Scientist: The target is a YqcC-like domain-containing protein from Idiomarinaceae: MLLEELETHLKAQKLWDDSMPEPSRLMSTQPFASDTLEFHQWVQFIMIPSLRQCVEQQNPLPNKIAVSPMAVEMWKGRLKEHRQVILVLKAIDELLDGHHGRH

The starting design is an 83-residue minibinder: MSELLKRVQEFAERFAKEADPDLSINVMVSEELVVFFIDYKGIVYIHALPREAVEELVYGGGGDPYEELAKVLYKIYKGIAAQ

Where do they meet?

Colleague: The binder's third strand runs along the site, pairing its backbone at V44 with target K64 and reaching hydrophobic helix residues such as target L26, I46 and L51. The binder's last helix lies against the target loop around T29. All structures and binding changes here are computed, not measured.

Scientist: Call the best design so far the template. The first mutant has G79N, in that last helix, where glycine only grazes target P31. What happens?

Colleague: The modelled interface improves. N79 hydrogen-bonds to target T29, including its backbone, and packs against Q30. An amide probably suits this polar loop, which glycine has no side chain to engage. This mutant becomes the template.

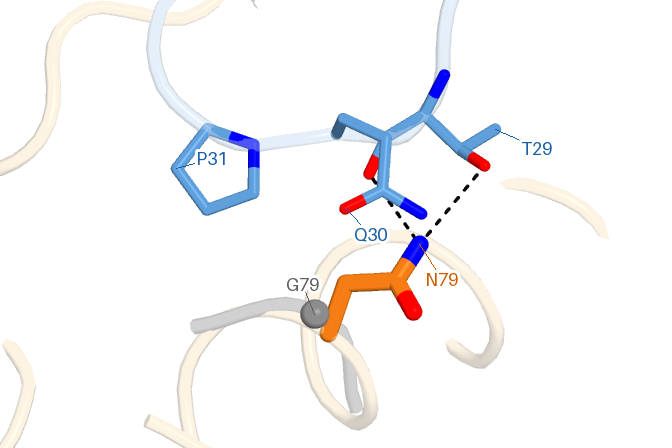
G79N beside target T29, Q30 and P31, with the old side chain gray, the new one orange and target residues blue. Dashes in these pictures mark polar contacts in a single prediction; the text goes by what most predictions agree on, which may be fewer bonds.

Scientist: What about I46V? The binder's I46, in the third strand, rests on target L51.

Colleague: It scores below the template. Valine loses that packing and only brushes target W42, I46, S50 and I65. One carbon smaller, it probably underfills this hydrophobic spot.

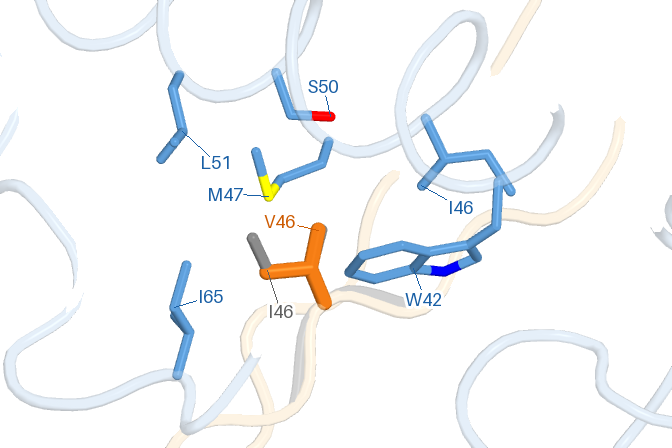
I46V among target W42, I46, S50, L51 and I65.

Scientist: Take V29S, E32M, V44W and N79Y together. V29 hydrogen-bonds through its backbone to target Q53, and E32 grazes M20. V44 sits on target P62 and pairs with K64, while N79 holds T29.

Colleague: This mutant is predicted to bind far worse, with no reliable placement on the target. Tryptophan may crowd the backbone pairing, and tyrosine may forfeit the amide's bonds, but the swaps can't be judged separately.

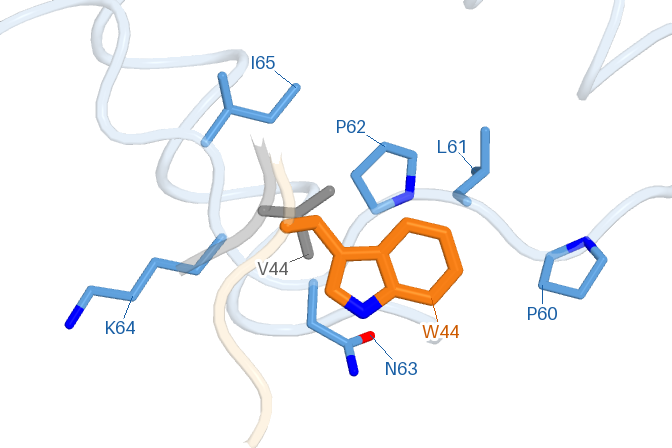
V44W near target P62, K64 and I65.

Scientist: And I43V, L57M, V58I and N79G? I43 lightly touches target K64 and A66, positions 57 and 58 in the second helix make no lasting contact, and N79 bonds to T29.

Colleague: The modelled interface deteriorates. V43 grazes target K64, M57 grazes M27, and I58 stays clear. Glycine gives up the bonds to target T29, the likeliest cause given the earlier gain from G79N alone.

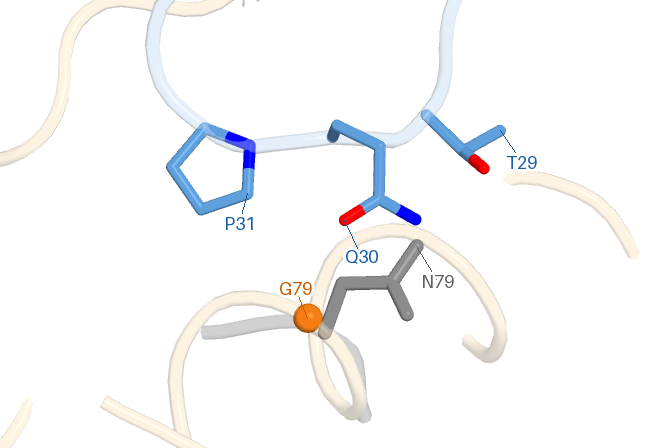
N79G beside target T29, Q30 and P31.

Scientist: Next come M28F, L33M, I43Q and I46G. M28, in the first strand, lies on target S50 and Q53, and L33, in the second, on M20. I43 is near target K64, and the binder's I46 meets L51.

Colleague: That scores far below the template, and the binding arrangement is uncertain. Since even valine costs something at binder position 46, removing the side chain plausibly costs more, though the other swaps may contribute.

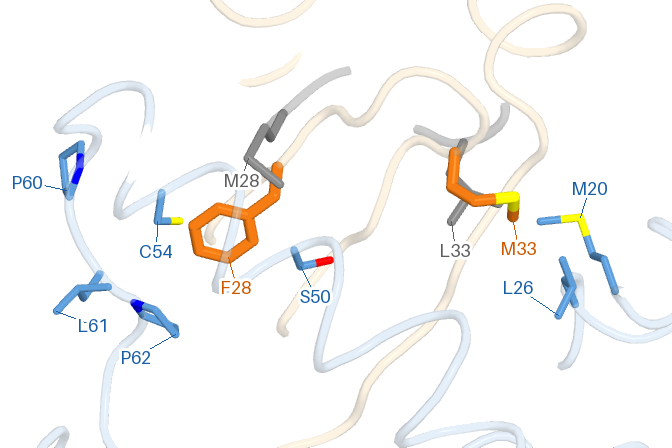
M28F and L33M with target M20, L26, S50, C54 and P62.

Scientist: How about E32K, V44R, L49E and A53P? E32 skims target M20, V44 sits on P62, L49 brushes L26 through S28, and A53 rests against M27.

Colleague: Together they are predicted to weaken binding sharply, leaving no trustworthy complex. Charges beside hydrophobic target residues could be responsible, as could a proline disturbing the binder's second helix.

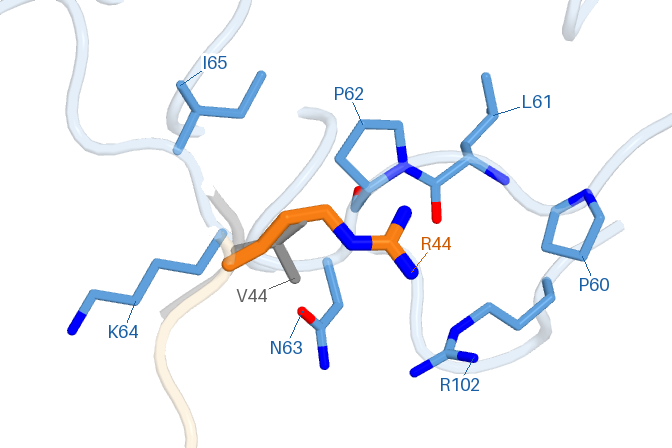
V44R near target P62, K64 and R102.

Scientist: Now M1P, E32Q, A48P and P50L. M1 has no steady contact, and E32 is barely against target M20. In the third strand, A48 packs on target I46, and P50 on L26 and M27.

Colleague: This one is predicted to bind better and becomes the template. L50 covers target P23 as well as L26 and M27, P48 keeps target I46, and positions 1 and 32 change little. Binder L49 now packs on target M27, while L33 leaves M20. Fuller coverage of that hydrophobic patch may explain the gain, but no swap is isolated.

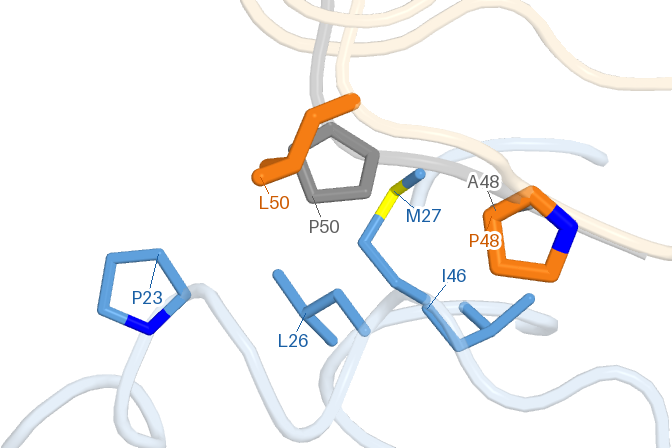
P50L and A48P with target P23, L26, M27 and I46.

Scientist: What does L50F do alone, replacing the leucine on target P23, L26 and M27?

Colleague: The modelled interface deteriorates severely, and the binder has no dependable position. The rigid ring is probably too bulky or the wrong shape here, so being hydrophobic isn't enough.

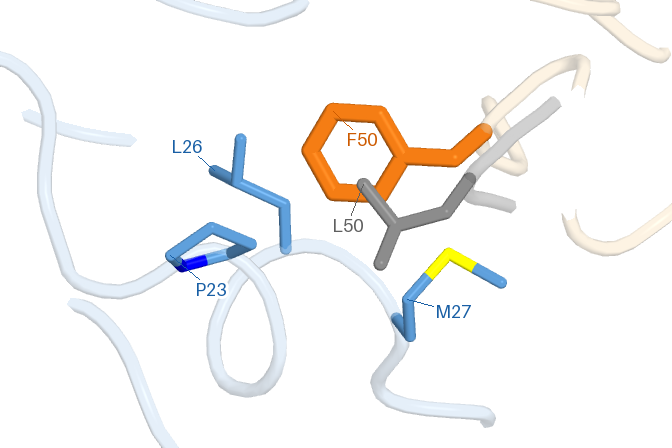
L50F beside target P23, L26 and M27.

Scientist: And I43L? That third-strand isoleucine only skims target K64, I65 and A66.

Colleague: It scores below the template, even though leucine packs against those residues and binder V44 gains target I65. The contacts don't explain the loss. Perhaps isoleucine's branching next to the backbone supports the strand better.

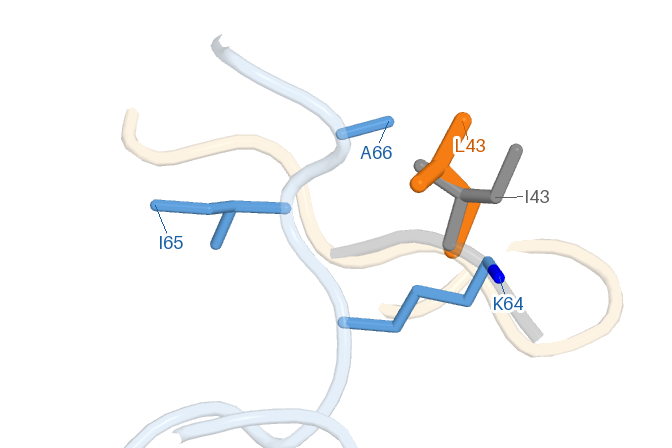
I43L beside target K64, I65 and A66.

Scientist: Consider D39H, V44Y, K75I and N79T. D39, in the second strand, grazes target N63, and V44 meets P62 and K64. K75 and N79 both contact target T29.

Colleague: Predicted binding is much worse, without a credible docked structure. The swaps disturb both the backbone-pairing region and the contacts with target T29, and either could account for it.

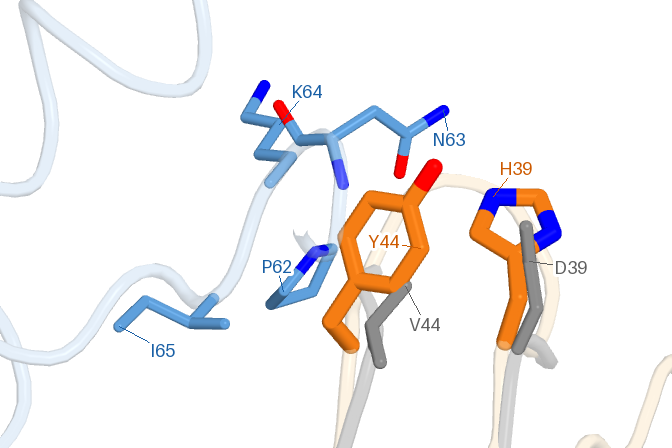
V44Y and D39H laid onto the earlier design's pose, near target P62, N63, K64 and I65.

Scientist: What of L33F, G42S, L49D and N79E? L33 now brushes target L26, F45 and I46, and loop residue G42 brushes N63 and K64. L49 packs on target M27, and N79 bonds to T29.

Colleague: The mutant falls far below the template, with no convincing fit. Aspartate would put a charge against target M27, and glutamate lacks asparagine's side-chain hydrogen-bond donor. Both are plausible causes, though neither appears alone.

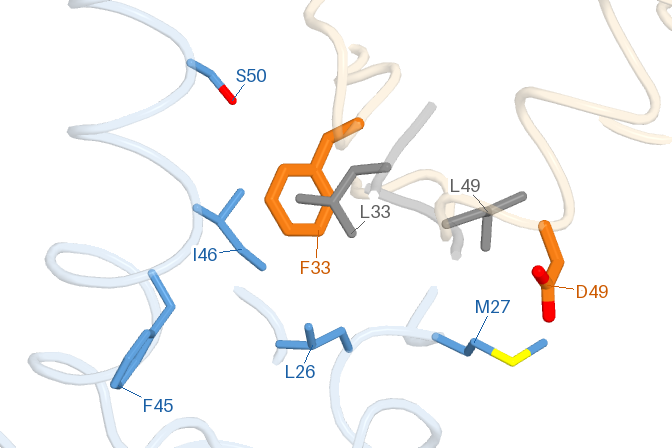
L33F and L49D with target L26, M27, F45 and I46.

Scientist: Then L5G, L57M, V58I and E68A, all helix positions without steady target contact?

Colleague: They are predicted to strengthen binding, and all are carried into the template. The new residues don't hold the target either, although binder M28 gains packing on target C54. A subtle shift in the binder's fold is possible, but the contacts leave the gain largely unexplained.

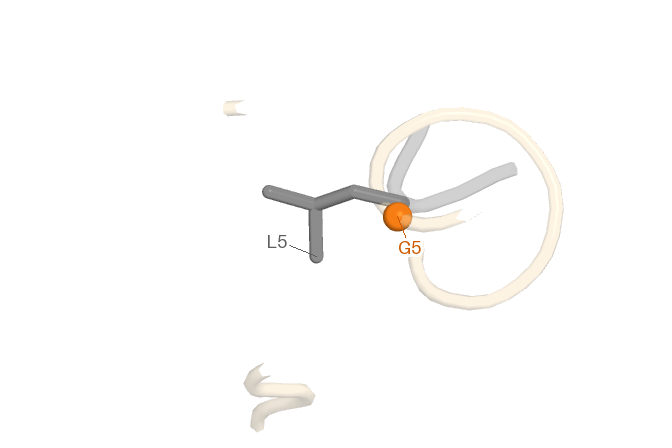
L5G, with no target residue close enough to be drawn.

Scientist: Suppose we combine F37M, I46M, K75T and I76N. F37, in the second strand, lies on target C54 and P62, and the binder's I46 on L51 and I65. K75 and I76 pack on target T29.

Colleague: The modelled interface deteriorates greatly, and its geometry can't be trusted. Flexible methionines may fill the hydrophobic site poorly, while the smaller polar residues may lose the packing on target T29.

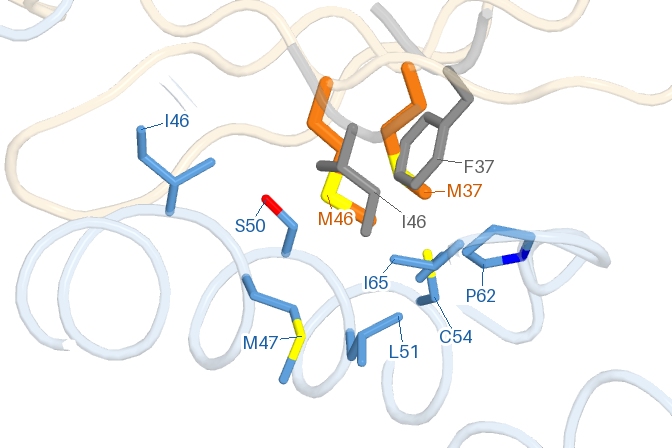
I46M and F37M among target I46, L51, C54, P62 and I65.

Scientist: How do E31K, Y45W, P48G and L50P fare? E31, in a loop, has no lasting contact. Y45 packs on target P31 and F32, P48 on I46, and L50 on P23, L26 and M27.

Colleague: That mutant is predicted to bind worse. K31 stays clear, W45 and G48 only graze the target, P50 loses target P23, and binder L49 loses target M27. Binder Q32, L33 and V35 gain packing on target M20, I46 and S50, respectively, but that apparently doesn't compensate for the looser third strand.

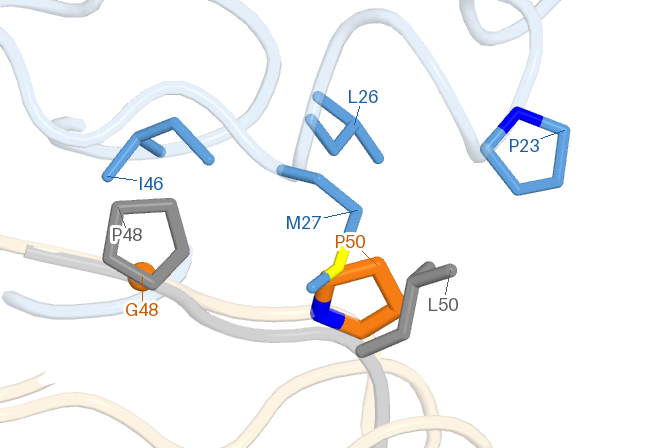
L50P and P48G with target P23, L26, M27 and I46.

Scientist: What about I46V with L49V, L50M and Q83M? The binder's I46 contacts target L51 and I65, L49 meets M27, and L50 covers P23, L26 and M27. The terminal Q83 rests on target P31.

Colleague: It scores far below the template, with no settled binding mode. I46V was already unfavorable alone, and reshaping both leucines may loosen the same strand further.

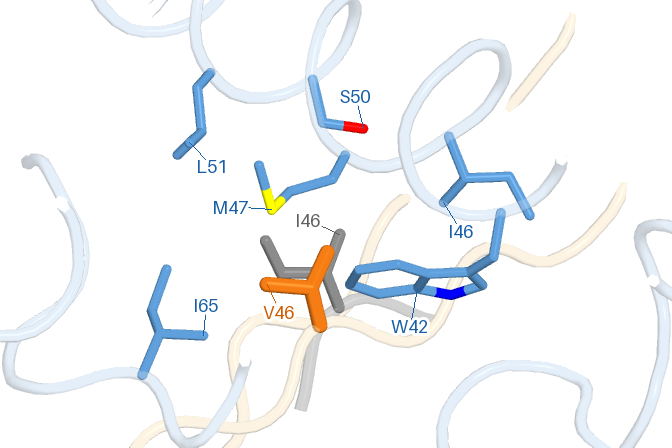
I46V with target W42, I46, L51 and I65.

Scientist: And V72T, where the valine in the last helix has no steady contact?

Colleague: Predicted binding is essentially unchanged, so the template stays. Threonine is similar in shape and also makes no lasting contact, which probably explains the tolerance.

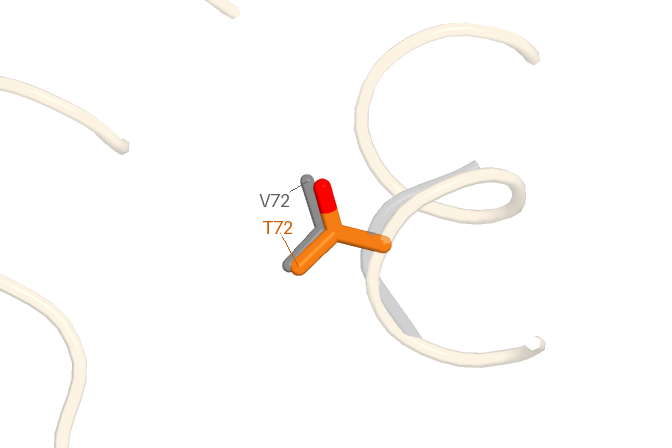
V72T, with no target residue near enough to be shown.

Scientist: Which design comes out best overall?

Colleague: The one carrying M1P, L5G, E32Q, A48P, P50L, L57M, V58I, E68A and G79N. It is predicted to bind far better than the start, with a confidently modelled interface.

Its sequence is: PSELGKRVQEFAERFAKEADPDLSINVMVSEQLVVFFIDYKGIVYIHPLLREAVEEMIYGGGGDPYEALAKVLYKIYKNIAAQ

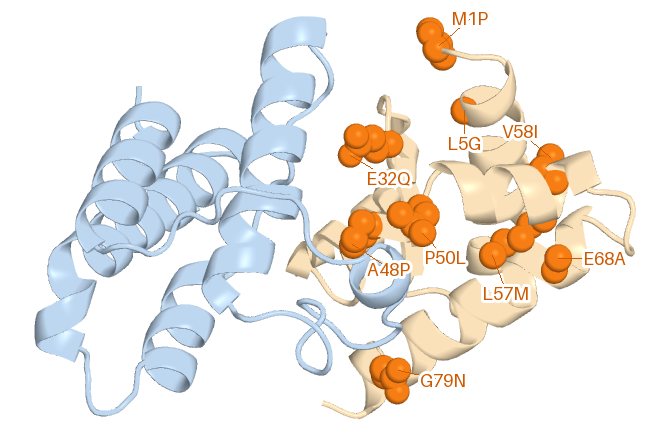
The whole final complex, with the target pale blue, the binder pale orange and side chains that differ from the start as orange spheres.

Scientist: So what does this target want from a binder?

Colleague: The predictions favor a closely fitted hydrophobic third strand, with polar bonds to the target's loops. Single swaps give the clearest guidance: isoleucine over valine at binder position 46, against target L51 and I65; leucine over phenylalanine at 50, on P23, L26 and M27; isoleucine over leucine at 43; and asparagine over glycine at 79, bonding to T29.

The best model also keeps binder V44 paired with target K64, Y45 on P31 and F32, H47 bonded to the S28 backbone, P48 on I46, and L49 on M27. Binder M28 and F37 cover target C54, V29 bonds to Q53, and K75 and I76 pack on T29. Their individual contributions are less certain.

The predictions argue against shrinking binder residue 46, putting an aromatic ring at 50 or giving up the amide at 79. Bulky residues at 44 and acidic ones at 49 also look risky, though they appear only alongside other swaps.